# Side-chain changes in an antibody against an MmcQ/YjbR family protein

This site on an MmcQ/YjbR family DNA-binding protein from Pseudomonadota mixes exposed aromatic and aliphatic groups with charged side chains. An antibody Fv must cover the nonpolar surface without leaving buried charges unpaired. All structures and binding outcomes here are computed rather than measured.

Target: MDEPALRDCALAWPGVSAEIKWQDDLVFSVDAKMFCVLSVRGPQAGRVSFKVDDHRFLELTGQPGFAPAPYLARARWVQVSAPDALPGEQLRMFVRRSYELVRGKLSKRRQRELID

Starting design: VH: QVQLVESGGGVVRPGRSLRLSCAASGFSRFKTGDNWVRQAPGKGLEWVAYISYNGKKKYYRDSVKGRFTISRDDSKNTLYLQMNSLRTEDTAVYYCARSDYYDDDDDDIFEQMDVWGLGTTVTVSS VL: DIVMTQSPLSLSVTPGEPASISCRSSQSLLDDYGLNYVDWYLQKPGHSPQLLIYLASWQISGVPDRFSGSGSGTEYTLKISRVEAEDVGVYYCMQLLQIPLTFGQGTKLEIK

In silico complex, binder last:
Amino acid sequence: MDEPALRDCALAWPGVSAEIKWQDDLVFSVDAKMFCVLSVRGPQAGRVSFKVDDHRFLELTGQPGFAPAPYLARARWVQVSAPDALPGEQLRMFVRRSYELVRGKLSKRRQRELID
Amino acid sequence: QVQLVESGGGVVRPGRSLRLSCAASGFSRFKTGDNWVRQAPGKGLEWVAYISYNGKKKYYRDSVKGRFTISRDDSKNTLYLQMNSLRTEDTAVYYCARSDYYDDDDDDIFEQMDVWGLGTTVTVSS
Amino acid sequence: DIVMTQSPLSLSVTPGEPASISCRSSQSLLDDYGLNYVDWYLQKPGHSPQLLIYLASWQISGVPDRFSGSGSGTEYTLKISRVEAEDVGVYYCMQLLQIPLTFGQGTKLEIK
Repeated sequence: MDEPALRDCALAWPGVSAEIKWQDDLVFSVDAKMFCVLSVRGPQAGRVSFKVDDHRFLELTGQPGFAPAPYLARARWVQVSAPDALPGEQLRMFVRRSYELVRGKLSKRRQRELID
Repeated sequence: QVQLVESGGGVVRPGRSLRLSCAASGFSRFKTGDNWVRQAPGKGLEWVAYISYNGKKKYYRDSVKGRFTISRDDSKNTLYLQMNSLRTEDTAVYYCARSDYYDDDDDDIFEQMDVWGLGTTVTVSS
Repeated sequence: DIVMTQSPLSLSVTPGEPASISCRSSQSLLDDYGLNYVDWYLQKPGHSPQLLIYLASWQISGVPDRFSGSGSGTEYTLKISRVEAEDVGVYYCMQLLQIPLTFGQGTKLEIK
């Protein structure tokens, strides 16, 4: 899954915006809280990071191509080094789950407004 | 290449104040640094202060608490270190560094410091 | 405060030979999720520090494969499999488990 496909998929979800941050990263946010980071240039170009469930973190970071996300490991984010090696639906499912986890930290009123 | 640039260093007498600034050089849309780290002449690295992404949480090493204040002006993308009641042991090169990648308002995430400034020198002597 | 103790404080290495730097923490840096909160930095002469290894064993993108990190709990090691002239500088471990963030004393690497 490439940058345009990720934009098309995630921007359709309620409350999602995307912008370039830190010069090199396309950042997807729900109500200004990020849930997915795609590096679009620089030495990390092509890598994607997202939040995972706490109970899956150790399992996922033990798999080839998954690492604790730099800067975000304390928040249970992982980074995938070669997202094209994953089935396209699998990456979409990870990014969707990240969106749901981050949405779940919003106020209860806001969460109800964003249910799709 | 994005680089952090510190300024405001100088030579001052004990008991005086200085304000250090840190801004991103080049074309950048990210916030400036979020840590100050210092290095006394011929010595190792010493963490000084951290400010969270939303600016609400600030942490300091004990030897500077009450004397130093970290702050950020988001409209100028500039990190500051206000240093009051300076002592000779505060003499060092001061580096600005960035570790905060996450923009969650309530989390104080301090991870890797992968972007460092060039440093600015503070000399406190009588 | 967590004290980070590096060993040795100075190394002199023939180019092409391996190097090993140890870092010991005064308390465990391992969390419930299997993360070890130690980063390794290199400060080359006249330069700012640069990050090499994050969370004990993970390479930052662009760092040569000859750099590797290992360890858990209170004992951590940075290894350089074949030292090159560009590796000269001072190496620091840093714990980031808790405030205040603390560095080891540094290990100066020189070429013989």

Numbering is sequential along each chain. Binder residues are marked HC (heavy chain) or LC (light chain); unmarked residues belong to the target. Initially, HC CDR3 engages target Tyr71, Leu72 and Arg74, while the LC covers Phe57 and Pro68 and also reaches Arg74.

## HC Asp105Tyr/LC Trp58Met

This candidate is predicted to be roughly affinity-neutral, so the start remains the working design. HC Tyr105 gains packing and a backbone hydrogen bond at target Arg74, while LC Met58 keeps Pro68 but loses Ala67. The pose shifts, and HC Gln112 loses its hydrogen bond to Tyr71. Gains and losses may cancel.

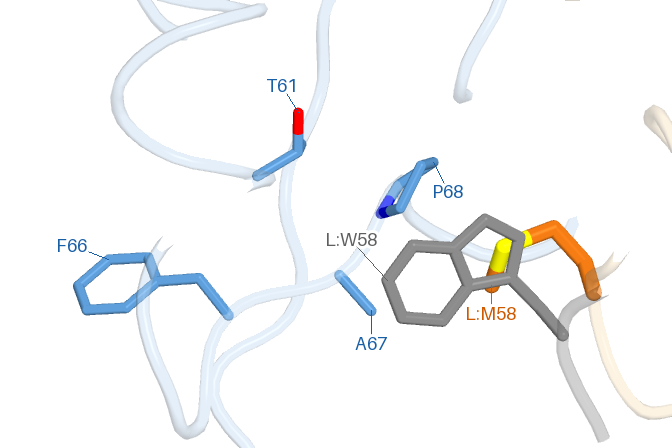
LC Trp58Met near target Ala67 and Pro68, with the old side chain gray, the new one orange and target residues blue. Each close-up shows one of several predicted models, with close polar atoms joined by dashes; only those that persist from model to model count as bonds in the text.

## HC Asp100Pro/HC Tyr102Pro

In the model, these CDR3 changes seem to favor complex formation, and both are kept. HC Pro100 rests against target Tyr71, where aspartate had no stable contact. HC Pro102 largely gives up tyrosine's packing against Met34, Leu72 and Trp77. A nonpolar ring beside Tyr71, or a stiffer loop, may outweigh that loss, but neither proline is tested alone.

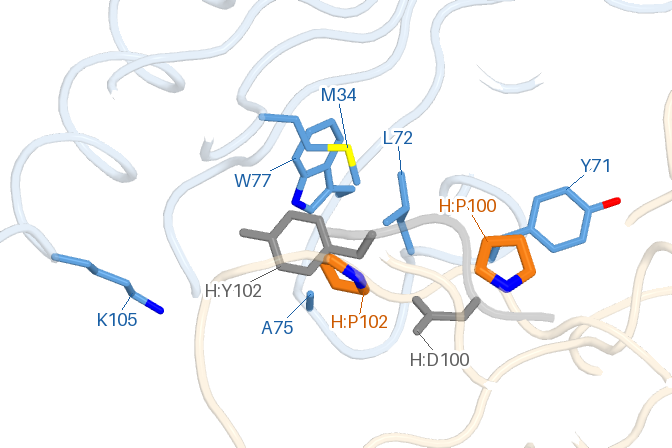
HC Asp100Pro/HC Tyr102Pro with target Met34, Tyr71, Leu72 and Trp77.

## HC Phe30His/HC Phe110Pro

The predicted interaction gains strength, making this candidate the working design. HC His30, in CDR1, relinquishes target Lys21 and Trp22, and HC Pro110, in CDR3, loses a backbone hydrogen bond to Arg74. Those losses do not explain the gain. Elsewhere, HC Glu111 forms a salt bridge with Arg74 and HC Gln1 hydrogen-bonds to Gln23, suggesting an indirect benefit.

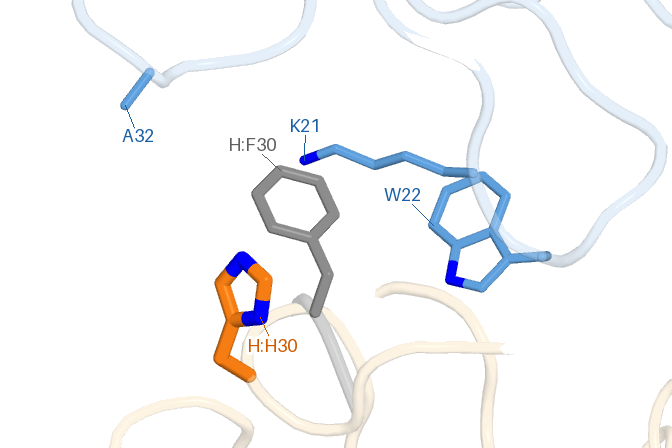
HC Phe30His near target Lys21 and Trp22.

## HC Phe27Trp/HC Glu111Leu/LC Ser61Leu

This candidate is expected to associate less readily than the working design and is dropped. HC Trp27 retains contact with target Trp22. In CDR2, LC Leu61 exchanges a hydrogen bond to Pro43 for broader packing. HC Leu111 loses both Tyr71 and the Arg74 salt bridge, a plausible cost of removing the charge.

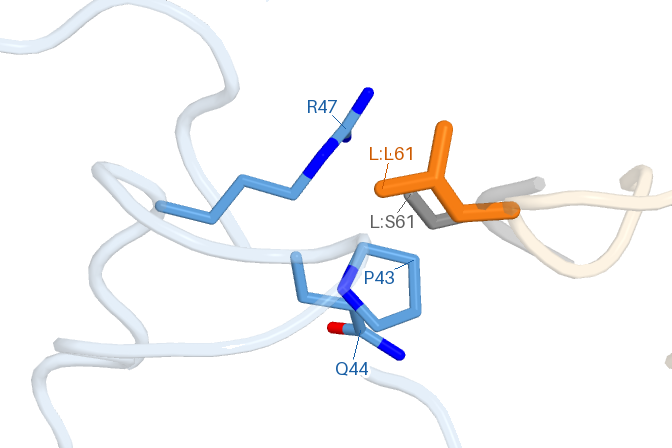
LC Ser61Leu beside target Pro43, Gln44 and Arg47.

## HC Pro110Leu/LC Tyr54His

By prediction, this candidate should bind far less avidly, and the working design stands. Beforehand, HC Pro110 only grazes target Arg74, while framework LC Tyr54 lies against Pro70 and hydrogen-bonds to the Pro68 backbone. The shorter histidine might not reach, but the new complex cannot be placed reliably, so contacts offer no explanation.

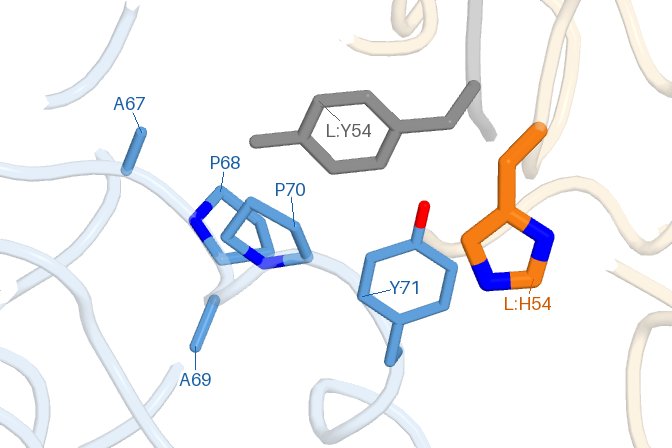
LC Tyr54His near target Pro68 and Pro70.

## HC Pro100Ser/HC Tyr101Trp/LC Tyr37Ala

Computation classes this combination as strongly affinity-reducing, and it is discarded. HC Trp101 adds contacts with target Trp22 and Tyr71, but HC Ser100 scarcely reaches Tyr71. LC Ala37, in CDR1, removes the ring lying against Arg74, whose salt bridge switches from HC Glu111 to LC Asp31. Extra aromatic bulk apparently cannot offset the lost packing.

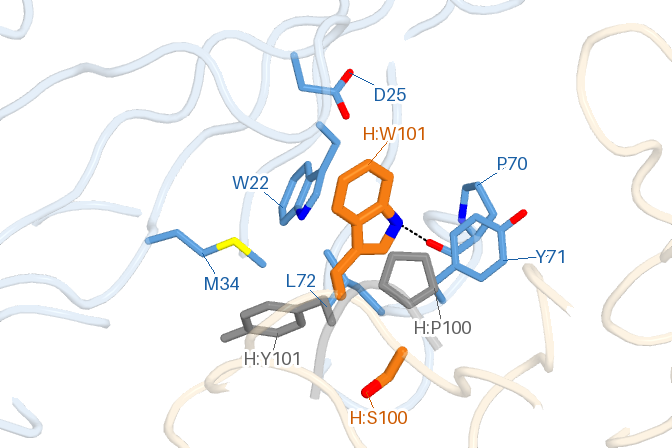
HC Pro100Ser/HC Tyr101Trp with target Trp22, Met34, Tyr71 and Leu72.

## HC His30Phe/HC Glu111Thr/LC Tyr37Glu

Relative to the working design, these changes are predicted to disfavor complex formation and are not kept. HC Phe30 recovers target Lys21 and Trp22. HC Thr111 keeps Tyr71, but the Arg74 salt bridge passes to LC Glu37, and HC Tyr101 loses Met34 and Leu72. A relocated charge may not replace a ring and a carboxylate acting together.

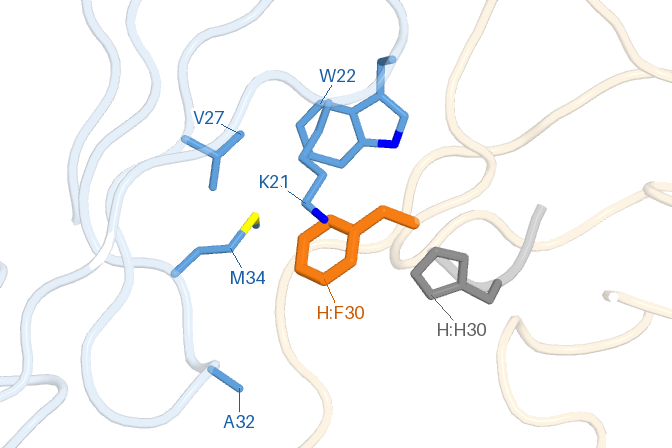
HC His30Phe near target Lys21, Trp22 and Met34, with the old binder laid onto the new pose.

## HC Ile109Ser/LC Leu35Trp

The modelled interaction loses much of its strength, so the working design is retained. HC Ser109 still contacts target Arg74. In CDR1, LC Trp35 keeps Phe57 and Pro68 and reaches Leu58 and Thr61, but leaves Ala73, while LC Tyr33 loses Phe57. The large indole may disturb a fit that suits leucine, though its effect is not isolated.

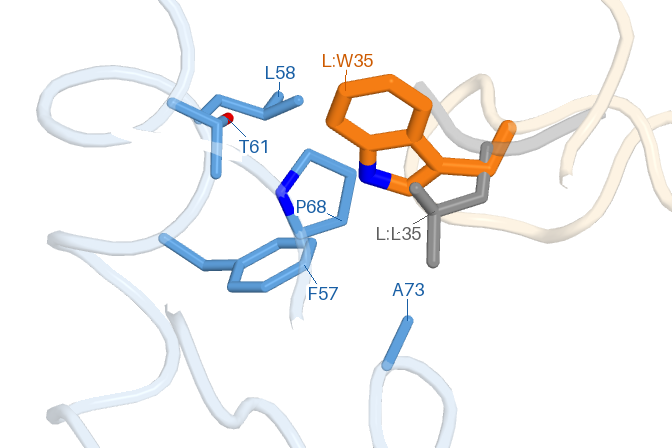
LC Leu35Trp among target Phe57, Leu58, Thr61, Pro68 and Ala73.

## HC Lys31Pro/LC Tyr37Glu

This candidate associates less readily in the model and is set aside. HC Pro31, in CDR1, removes a positive charge near target Lys21 and contacts Trp22. LC Glu37 again trades packing against Arg74 for a salt bridge. Both look electrostatically sensible, but LC Tyr33 loses Phe57 and LC Leu35 loses Pro68, suggesting that CDR1 packing matters more.

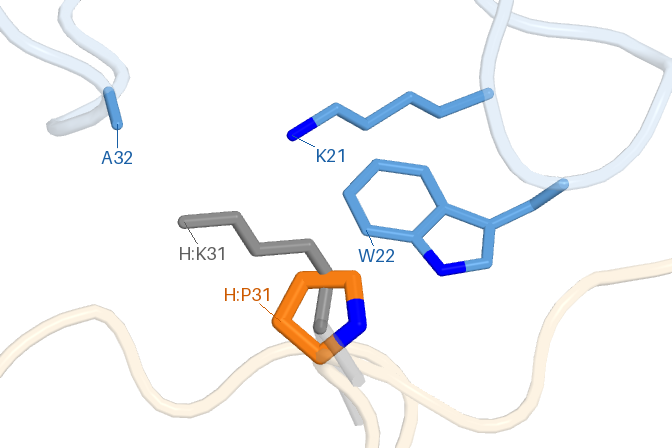
HC Lys31Pro beside target Lys21 and Trp22.

## HC Tyr53His/HC Glu111Arg

This binder is expected to bind less avidly than the working design, which stays. HC position 53, in CDR2, makes little or no contact either way. HC Arg111 hydrogen-bonds to the target Tyr71 backbone, but its reversed charge cannot pair with Arg74, the likelier source of the decline.

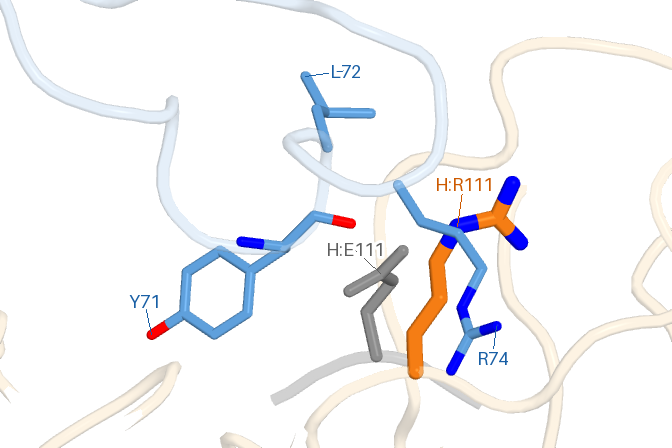
HC Glu111Arg with target Tyr71, Leu72 and Arg74.

## HC Pro100Met/LC Tyr33Thr

The computed classification is affinity-reducing, and neither change advances. HC Met100 keeps target Tyr71 and adds Trp22, but neighboring HC Tyr101 loses Met34 and Leu72. LC Thr33 only brushes the surface, whereas tyrosine spans Asp54, Phe57 and Arg76. Threonine is probably too short for this patch.

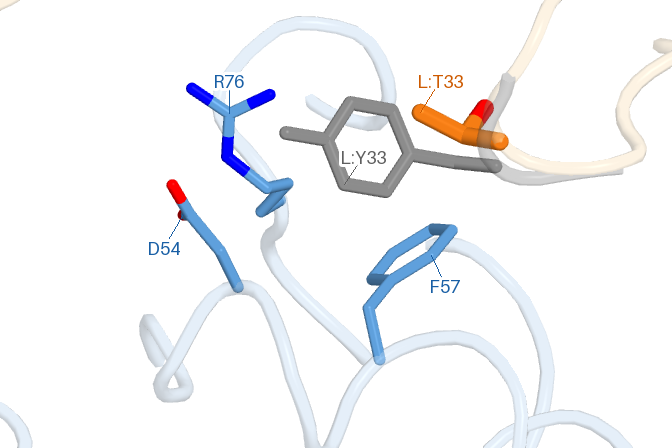
LC Tyr33Thr facing target Asp54, Phe57 and Arg76.

## HC Asp114Leu/LC Leu55Glu

This pair seems to disfavor the modelled complex and is dropped. HC Leu114, in CDR3, meets target Tyr71 as aspartate does, while LC position 55, in CDR2, stays marginal near Ala73. The contacts do not explain the result, although placing a charge beside nonpolar surface could carry a desolvation cost.

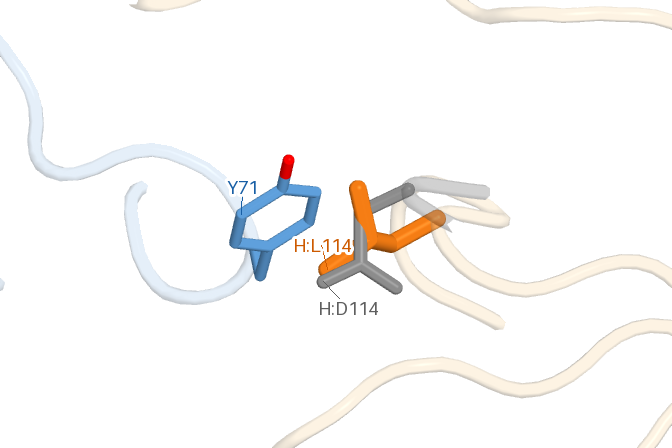
HC Asp114Leu beside target Tyr71.

## HC Phe27Leu/HC Pro100Val

The predicted interaction loses strength against the working design, which is unchanged. HC Leu27, in CDR1, nearly loses the contact that phenylalanine makes with target Trp22. HC Val100 keeps Tyr71 and adds Trp22. The cost may lie in lost aromatic packing, lost proline rigidity, or both.

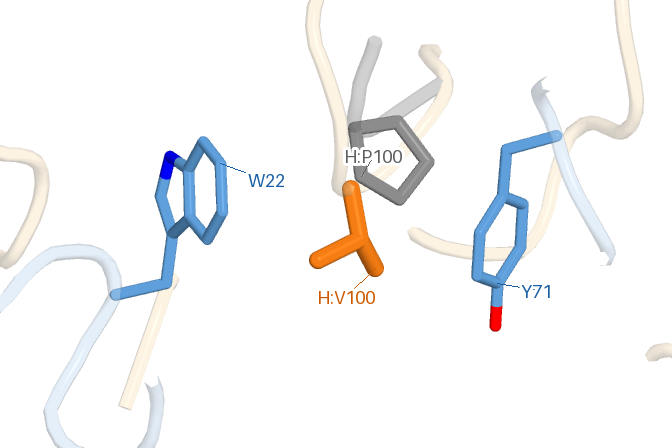
HC Pro100Val with target Trp22 and Tyr71.

## HC Pro102Tyr/HC Asp104Ala/HC Asp114Ser

This candidate is predicted to associate more readily and becomes the working design. Restored HC Tyr102 covers target Met34, Tyr71 and Leu72, where proline has no lasting contact. HC Ala104 removes a charge at the edge of that nonpolar patch, and HC Ser114 adds a hydrogen bond to Tyr71. HC Asp105 also trades its Lys33 salt bridge for one with Lys105. Each may help, but their shares are unresolved.

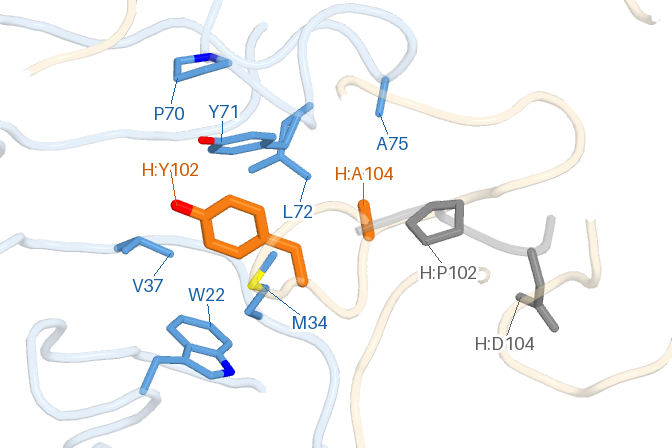
HC Pro102Tyr/HC Asp104Ala near target Met34, Tyr71, Leu72 and Ala75, with the old binder laid onto the new pose.

## HC Ser99Gln/LC Tyr33Arg/LC Ser61Asp

According to the model, this candidate should bind less avidly, and it is not adopted. LC Arg33 pairs with target Asp54 but approaches the like-charged Arg76, while LC Asp61 turns a hydrogen bond with Arg47 into a salt bridge. HC Gln99 largely withdraws from Tyr71, and HC Ser114 loses its hydrogen bond there. Repulsion and a looser hold on Tyr71 may outweigh the new ion pairs.

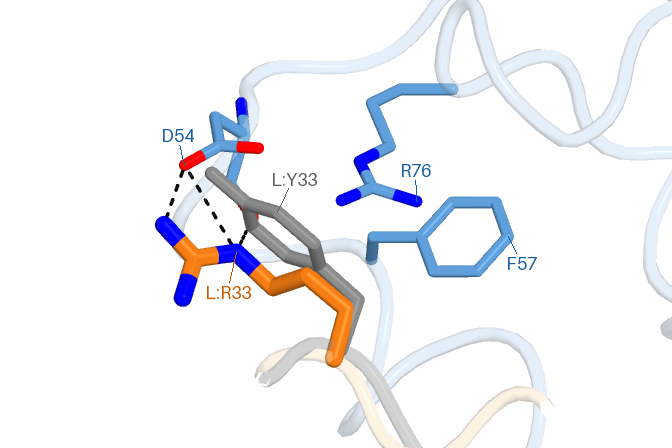
LC Tyr33Arg facing target Asp54, Phe57 and Arg76.

## The resulting design

The best design carries HC Phe30His/HC Asp100Pro/HC Asp104Ala/HC Phe110Pro/HC Asp114Ser, with HC Tyr102 restored and the LC unchanged. Its predicted binding is far better than that of the start, and its interface is modelled confidently.

Final design: VH: QVQLVESGGGVVRPGRSLRLSCAASGFSRHKTGDNWVRQAPGKGLEWVAYISYNGKKKYYRDSVKGRFTISRDDSKNTLYLQMNSLRTEDTAVYYCARSPYYDADDDDIPEQMSVWGLGTTVTVSS VL: DIVMTQSPLSLSVTPGEPASISCRSSQSLLDDYGLNYVDWYLQKPGHSPQLLIYLASWQISGVPDRFSGSGSGTEYTLKISRVEAEDVGVYYCMQLLQIPLTFGQGTKLEIK

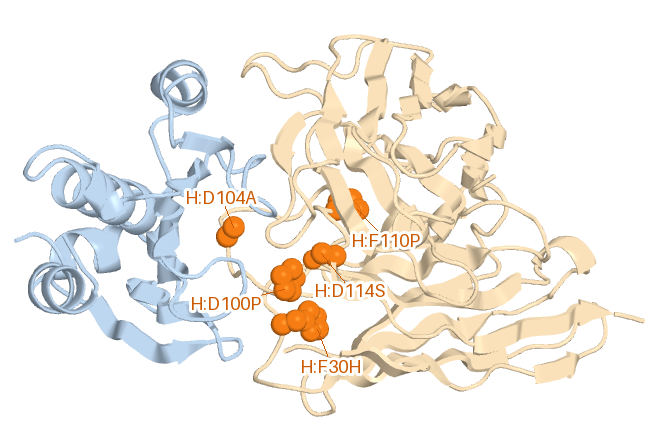
The final complex, with the target pale blue, the binder pale orange and side chains that differ from the start as orange spheres.

## What the predictions favor

Because changes always come in groups, preferences at single positions are inferences. Around target Tyr71 and the Met34–Leu72 patch, the predictions favor rigid HC Pro100, aromatic HC Tyr101 and Tyr102, and small hydroxyl side chains at HC positions 99 and 114. Target Arg74 appears best served by a carboxylate at HC position 111 together with the ring of LC Tyr37.

Around Phe57 and Pro68, the favored arrangement is aromatic LC Tyr33, moderately sized LC Leu35 and hydrogen-bonding LC Tyr54. HC Phe27 suits Trp22, and small, polar LC Ser61 suits Pro43, Gln44 and Arg47.

The predictions discourage neutralizing or reversing HC Glu111, replacing HC Pro100, and exchanging the interface LC tyrosines for small or charged residues. Added bulk or a new salt bridge tends not to help when established packing is lost with it.